The target is an Hpt domain-containing protein from Candidatus Aminicenantes bacterium: MTQGKKSLEPEVIDLPSVLERIGGDETFLQELLKIYLEEFQSKVSELEKAVANQNFSAIQELGHSLKGSSANLSLLELQRVAYSIEMAGREANLGQSQENLKKIKEAFDRLRTYLADCNWWKSSE

The starting binder is an antibody Fv: VH: EVQLVESGGGLVQPGGSLRLSCAASGFTVKNYGMNWVRQAPGKGLEWVANIEQGGDFIYYVDSVRGRFTISRDNAKNSLYLQMNSLRAEDTAVYYCARGELAIDIDGGNFFAYWGQGTLVTVSS VL: DIQMTQSPSTLSASVGDRVTITCRASQSINSYLAWYQQKPRKAPKLLIYKASTLQSGVPSRFSGSGSGTEFTLTISSLQPDDFATYYCQQNYNDIPTFGGGTKVEIK

Predicted complex (target, then binder):
Amino acid sequence: MTQGKKSLEPEVIDLPSVLERIGGDETFLQELLKIYLEEFQSKVSELEKAVANQNFSAIQELGHSLKGSSANLSLLELQRVAYSIEMAGREANLGQSQENLKKIKEAFDRLRTYLADCNWWKSSE
Amino acid sequence: EVQLVESGGGLVQPGGSLRLSCAASGFTVKNYGMNWVRQAPGKGLEWVANIEQGGDFIYYVDSVRGRFTISRDNAKNSLYLQMNSLRAEDTAVYYCARGELAIDIDGGNFFAYWGQGTLVTVSS
Amino acid sequence: DIQMTQSPSTLSASVGDRVTITCRASQSINSYLAWYQQKPRKAPKLLIYKASTLQSGVPSRFSGSGSGTEFTLTISSLQPDDFATYYCQQNYNDIPTFGGGTKVEIK
């Protein structure tokens, strides 16, 4: 049985949520996002190695770390996929680990595409 | 000014139900992780439940999973805890607490703002 | 669940004493630890987060240190207002947990 209702909530980033928590400081948000973008690249590289080596403990820890940093920045899709990576690691499920590795890369690309179109992000350069 | 005010505590028999409310002001509830933390008389603090910002993720301490339901009403800027199948060990002061963002973007809940608590007594 | 072990459970001290409270985690929590002060019939008050960062409005006699599995709260010169119960809390994962508390009593 399928629910057909499409969500209207932001899937990439909930800007009102994160901005309220940091006092509306857009410059600070940009700094946090830059840190996130750099750390994501490093952690995904580690995740690729962990999946290739079937290191489920590392998959779980990397998923947990990515979920935490995604949640703190209200990166909703990335948070959901990172949670699925953590669970795949906890359950030692290689198939789900491989599937969610692909999904988190796709979610990251959507974040980068979103940011490329944001005036407040572009002006930080 | 951030304020959290709990209500709905009282005396209830084992197996009964109770609904706690937390009215928030000075901030937008949906933009924060919101939590219930309890303290049994003369005992330490125990985190009970959390609903994360955005509402997609909900967590419970194992002892209440399946019996308690955390929820929120964004229009009323309020947090709720529906407590079913209550047991004597659920007797506690229940606090509403707002989760805070860590500065370095890696971390979970810590609590700068608390209500004053509402007492739940489960006794035959 | 990450278990937090606090010691001592009770500590007797005099005004002016240096007080140290220890908290140990059952696994590494990096620096994701908070300290709270609680007085009878009051809500807890956040003192320190991220192991060593002092919350706004907290007196500088309070300090925190540690990372990984072992953490300390230090009160450099105990004041009358500091007689209270102190709790540590990890916020490393999705299920926060508290230590058992340390009651600081007048000697």

The site is almost entirely helical, taking in S17, E20 and R21, a hydrophobic stretch from F28 to Y36, and residues from H64 to E86. Binder residues carry the prefix H: for the heavy chain or L: for the light, and bare names belong to the target. Numbering is sequential along each chain, not by an antibody scheme. All structures and outcomes here are computed predictions, and none comes from an experiment. Each variant is compared with the template, the best design so far.

Problem: The first variant swaps Y to D at position H:59 in CDR-H2 and D to Q at position H:106 in CDR-H3. The tyrosine hydrogen-bonds to K67, while the aspartate only grazes K43, S65, S69 and N72. What follows?

Solution: Predicted affinity is higher, and this becomes the template. H:D59 has no lasting contact, but H:Q106 hydrogen-bonds to K43. A longer, neutral side chain may suit a spot near both K43 and acidic E39, though neither swap is tested alone.

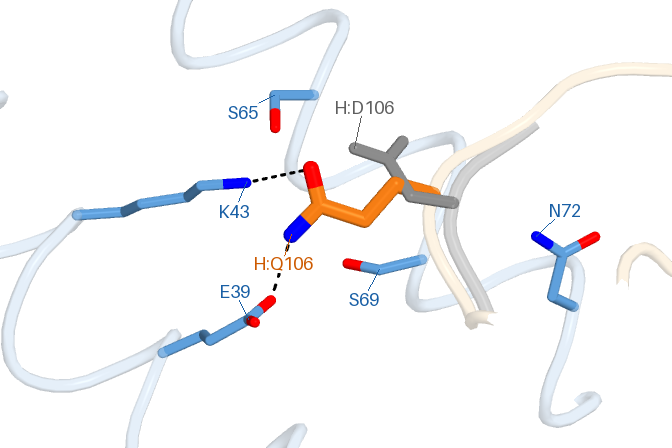
D to Q at position H:106 near E39, K43 and N72, with the old side chain gray, the new one orange and target residues blue. Dashes in these pictures mark polar contacts in a single prediction; the text follows the consensus of the predictions, so the two can differ.

Problem: In CDR-H1, H:T28 hydrogen-bonds to E20 through its backbone. What does T to S at position H:28 do?

Solution: The modelled interaction gets weaker, so the template stays. The variant cannot be placed reliably on the target, which leaves its contacts unknown and the reason uncertain.

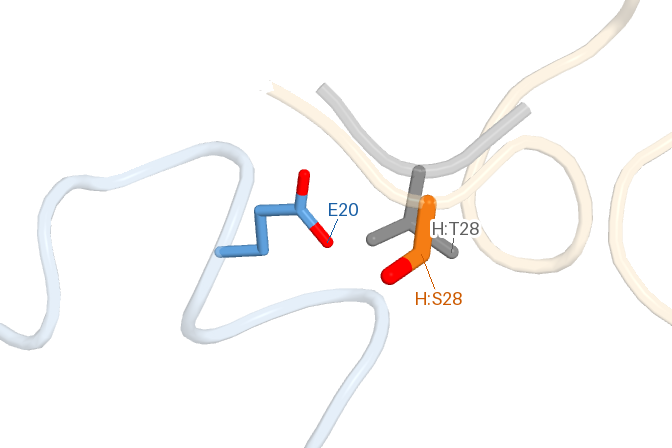
T to S at position H:28, beside E20.

Problem: H:G55 in CDR-H2 has no stable contact with the target. How does G to I at position H:55 fare?

Solution: This swap raises predicted affinity and is carried forward. H:I55 rests against Q79 and R80, and its backbone hydrogen-bonds to Q79. Further bonds link H:T28 to E20, H:N31 to S17 and the H:Q53 backbone to Q79. The isoleucine probably covers the aliphatic stems of these polar residues and steadies its loop.

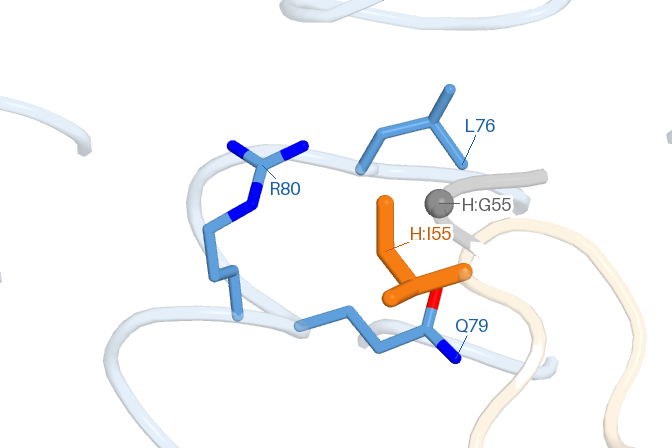
G to I at position H:55, with L76, Q79 and R80.

Problem: This variant combines Q to L at position H:53, Q to Y at position H:106 and N to S at position L:93 in CDR-L3. H:Q53 lies against A71 and bonds to its backbone and to Q79, H:Q106 now bonds to E39, and L:N93 touches H64. What is the net effect?

Solution: Predicted affinity is far lower, and nothing is kept. H:Y106 still bonds to E39 and leans on E39 and S69, but H:L53 only skims the surface and L:S93 loses H64. The salt bridge from H:E52 to K67 goes too, as do bonds from CDR-H1. Leucine cannot replace the amide's hydrogen bond, a plausible cause, but the blame may be shared.

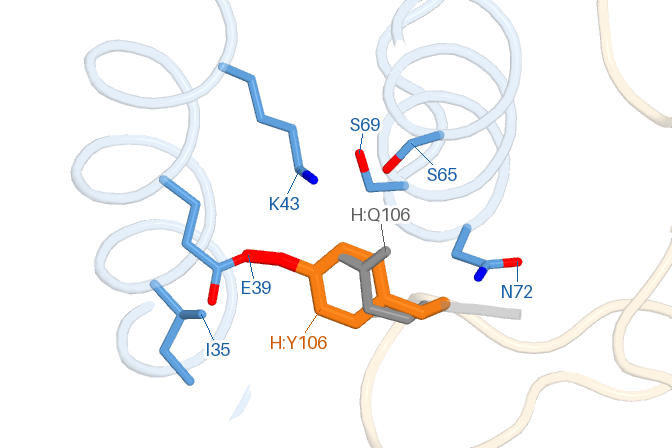
Q to Y at position H:106, with E39, K43 and S69 among its neighbours.

Problem: H:I58 in CDR-H2 does not engage the target. Does I to T at position H:58 matter?

Solution: Predicted affinity is essentially unchanged, and the template stands. Threonine also stays clear of the target, which probably explains the tolerance. Elsewhere, H:Q106 picks up a bond to K43.

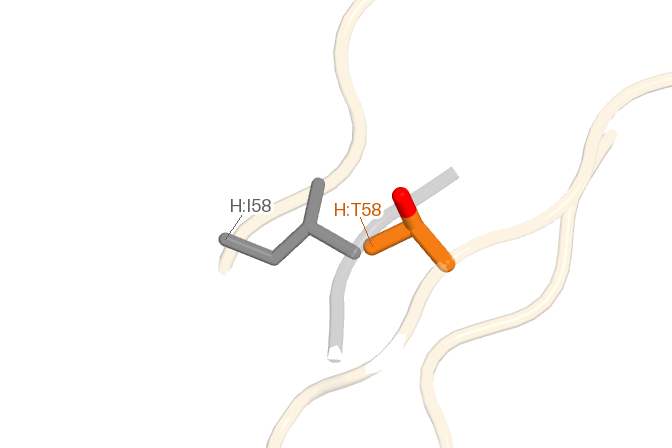
I to T at position H:58, with no target residue close enough to draw.

Problem: H:I55 covers Q79 and R80. In CDR-H3, H:I105 nestles among L32, I35, Y36, S69 and L73, with a backbone bond to N72. What comes of I to T at position H:55 with I to E at position H:105?

Solution: The modelled interaction gets much weaker, and both isoleucines stay. H:T55 retains only its contact against Q79, and H:E105 only the backbone bond to N72. A carboxylate is costly to bury among hydrophobic residues, so it is the likelier culprit, although both positions lose contacts.

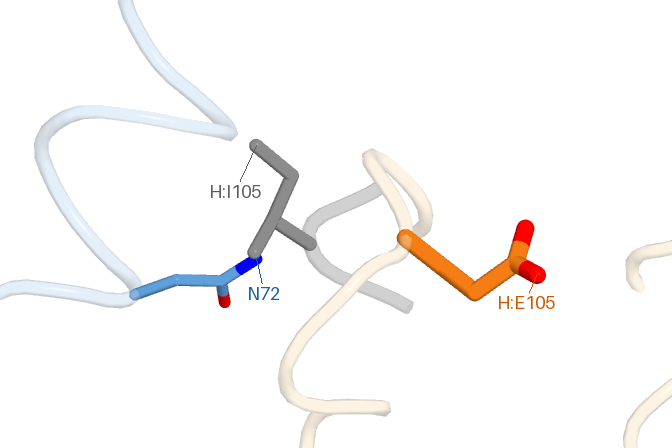
I to E at position H:105 near N72, with the old binder laid onto the new pose.

Problem: H:N31 in CDR-H1 sits against S17, hydrogen-bonds to S17 and E20, and bonds to R21 through its backbone. What happens with N to S at position H:31?

Solution: Predicted affinity holds about level, so the template is retained. Serine reproduces all these contacts, though H:I55 slips off R80. Either small polar side chain seems able to do the job.

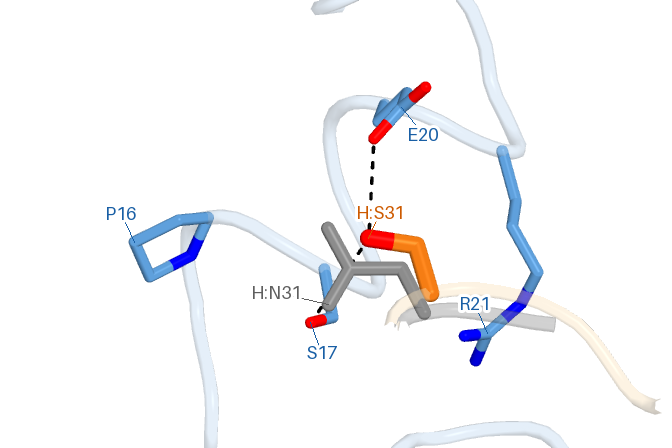
N to S at position H:31, with S17, E20 and R21.

Problem: H:I55 lies across Q79 and R80 and makes a backbone bond to Q79. How does I to V at position H:55 compare?

Solution: The modelled interaction is about as strong, and isoleucine remains. Valine lacks the backbone bond but touches L76 as well as Q79 and R80. The patch appears to accept either branched hydrophobic residue.

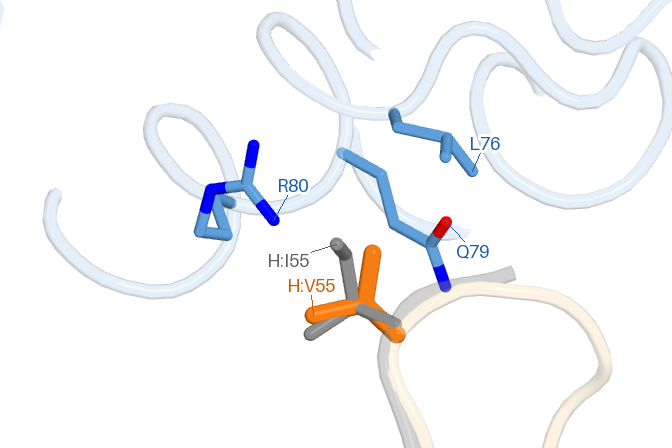
I to V at position H:55, facing L76, Q79 and R80.

Problem: Next come D to Y at position H:59 and, in CDR-L3, N to Y at position L:91 and Y to L at position L:92. Of the old residues, only L:Y92 reaches the target, brushing H64. Where does this lead?

Solution: Predicted affinity is higher, and all three swaps enter the template. H:Y59 regains its bond to K67, and H:E52 settles against that lysine. Neither new light-chain residue holds a contact. The restored tyrosine is the visible explanation, hinting that the first variant gained despite losing it, but indirect light-chain effects are possible.

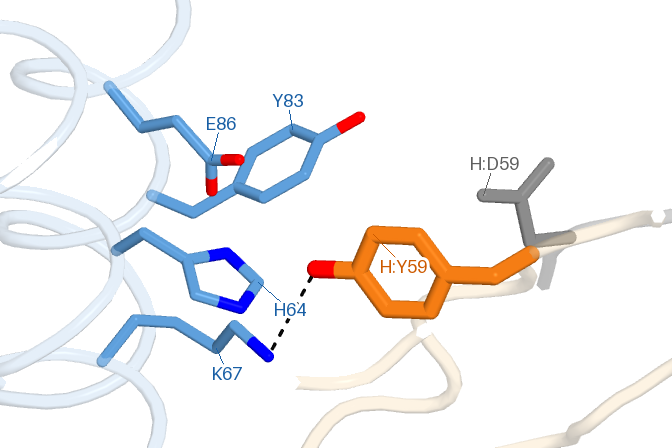
D to Y at position H:59, with H64, K67, Y83 and E86.

Problem: The ring of H:Y32 in CDR-H1 lies against E20 and R21. What is the effect of Y to N at position H:32?

Solution: The result is lower predicted affinity, and tyrosine stays. Asparagine touches R21 but not E20, and new contacts from H:Q53 to N72 and H:I55 to L76 do not compensate. It is probably too small to span both residues.

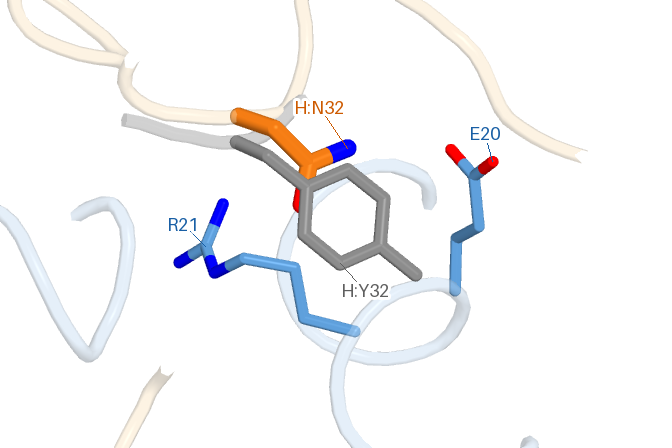
Y to N at position H:32, next to E20 and R21.

Problem: Consider Q to L at position H:53 with G to R at position H:107 in CDR-H3. The glutamine bonds to the A71 backbone and to Q79, and the glycine's backbone bonds to N72. How does the pair do?

Solution: The modelled interaction weakens sharply, and the variant is dropped. H:L53 touches R21 and A71 and keeps its backbone bond to Q79, but cannot bond to A71. H:R107 reaches H64, S65 and the E61 backbone, yet loses N72, while L:D94 comes near the like charge of E86. The new contacts apparently cannot offset the lost bonds, and either swap could be responsible.

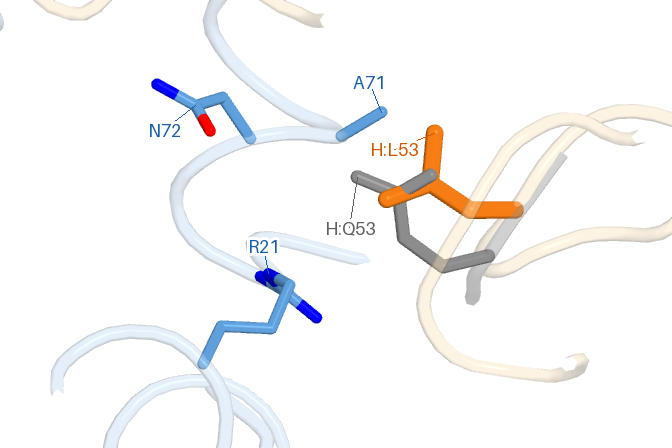
Q to L at position H:53, with R21, A71 and N72.

Problem: Return to H:Y32 and its contacts with E20 and R21. What about a hydrophobic replacement, Y to V at position H:32?

Solution: Predicted affinity is much lower, leaving the template as it is. Valine hardly reaches R21, and the bond from H:G107 to N72 disappears. Together with the asparagine result, this suggests that the position needs tyrosine's reach and broad face.

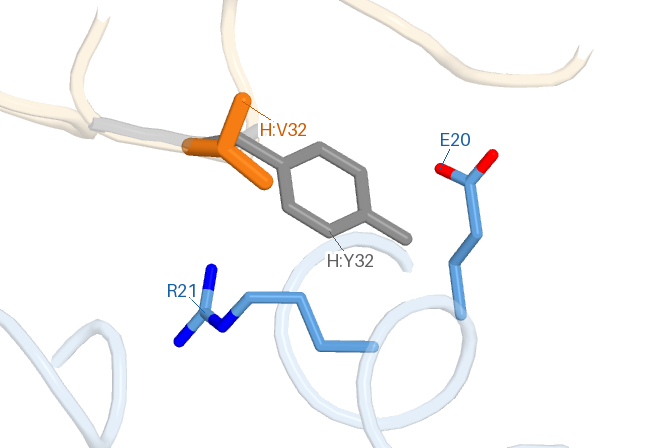
Y to V at position H:32, near E20 and R21.

Problem: H:G54 in CDR-H2 lies just within reach of L76 and Q79, and L:N93 rests on H64. What results from G to R at position H:54 with N to D at position L:93?

Solution: The modelled interaction is weaker, and neither swap is adopted. H:R54 forms a salt bridge with D14 and touches S17 and L76, while L:D93 keeps H64. However, the backbones of H:Q53 and H:I55 both let go of Q79. Replacing glycine may distort the loop, though the light-chain swap could contribute.

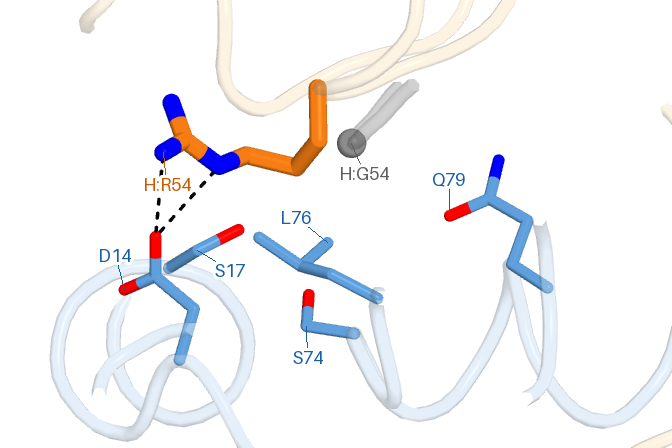
G to R at position H:54, with D14, S17, L76 and Q79.

Problem: H:Y59 bonds to K67, and the H:G107 backbone bonds to N72. What do Y to I at position H:59 and G to F at position H:107 bring?

Solution: Predicted affinity falls steeply, so the template is unchanged. H:I59 makes no lasting contact, H:E52 no longer lies against K67, and H:F107 merely brushes N72. Like arginine, phenylalanine costs the backbone bond, suggesting a need for glycine, but its effect cannot be separated from the tyrosine's loss.

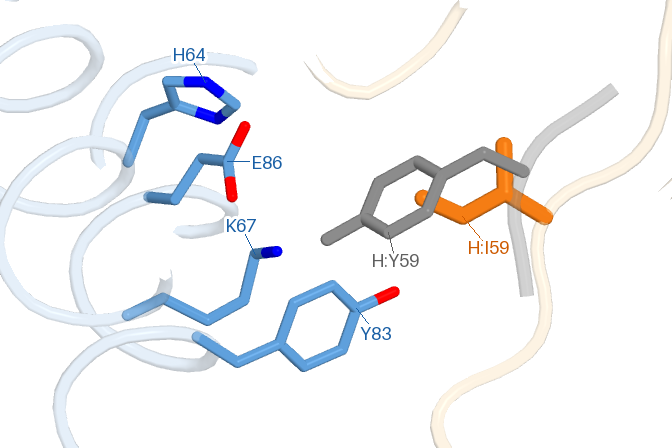
Y to I at position H:59, with H64, K67, Y83 and E86.

Problem: H:G54 skirts L76 and Q79, while H:I105 fills the pocket by L32, I35, Y36 and L73. How do G to D at position H:54 and I to T at position H:105 turn out?

Solution: Predicted affinity is lower, and both swaps are set aside. H:D54 gains a salt bridge with R21 and bonds to S17 and S74, but sits near acidic D14, and H:Q53 loses contacts with A71 and Q79. H:T105 keeps only its backbone bond to N72. A disturbed loop and a vacated pocket are both plausible causes.

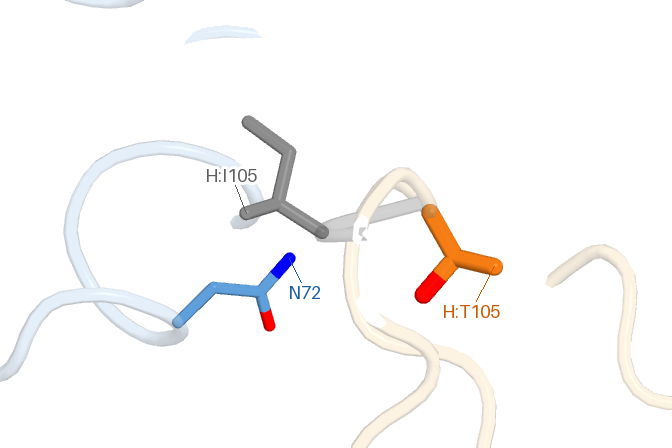
I to T at position H:105 near N72, with the old binder overlaid on the new pose.

Problem: Neither H:I58 nor L:P96 in CDR-L3 holds a contact with the target. What happens with I to T at position H:58 plus P to Y at position L:96?

Solution: The modelled interaction gets stronger, and this becomes the template. Neither new residue engages the target, so contacts do not explain the gain. The heavy-chain swap alone made no clear difference on an earlier template, which points tentatively to an indirect effect of L:Y96.

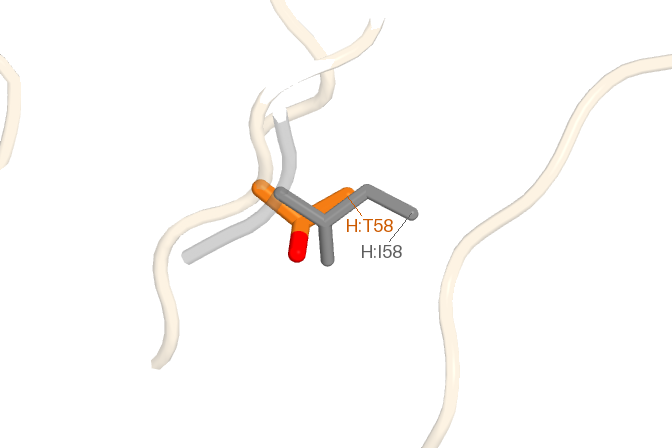
I to T at position H:58, where no target residue is near enough to show.

That variant is the best overall, with a confidently modelled interface and far higher predicted affinity than the start. It carries H:I55, H:T58, H:Q106, L:Y91, L:L92 and L:Y96, with the original H:Y59 restored.

Final sequence: VH: EVQLVESGGGLVQPGGSLRLSCAASGFTVKNYGMNWVRQAPGKGLEWVANIEQGIDFTYYVDSVRGRFTISRDNAKNSLYLQMNSLRAEDTAVYYCARGELAIDIQGGNFFAYWGQGTLVTVSS VL: DIQMTQSPSTLSASVGDRVTITCRASQSINSYLAWYQQKPRKAPKLLIYKASTLQSGVPSRFSGSGSGTEFTLTISSLQPDDFATYYCQQYLNDIYTFGGGTKVEIK

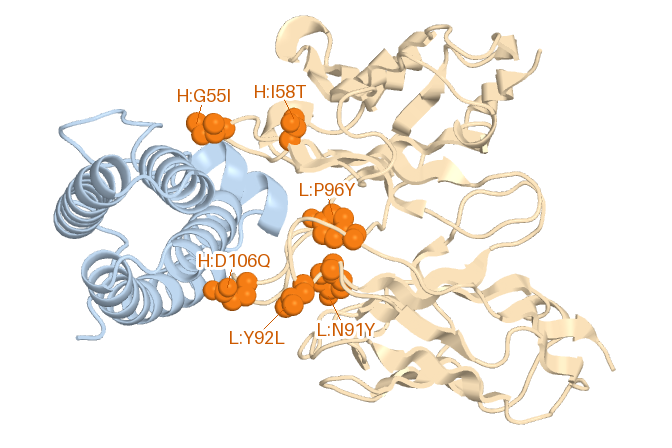
The final complex, with the target pale blue, the binder pale orange and side chains that differ from the start as orange spheres.

Against this target, the predictions favor a hydrophobic anchor at H:105 in the pocket of L32, I35, Y36 and L73, and isoleucine or valine at H:55 over Q79 and R80, next to aromatic H:F57. Along S17, E20 and R21, they favor threonine at H:28, a small polar residue at H:31 and tyrosine at H:32. The preferred polar network has H:Q53 bonding to the A71 backbone, H:Q106 to E39 and K43, and H:E52, H:Y59 and L:D94 gathered around K67.

The predictions argue against shrinking H:Y32. From combined swaps, and so less firmly, they also disfavor polar or charged residues at H:105, leucine at H:53, and replacing the glycines at H:54 and H:107. In these models, a new salt bridge does not pay when existing backbone bonds and close packing are lost along with it.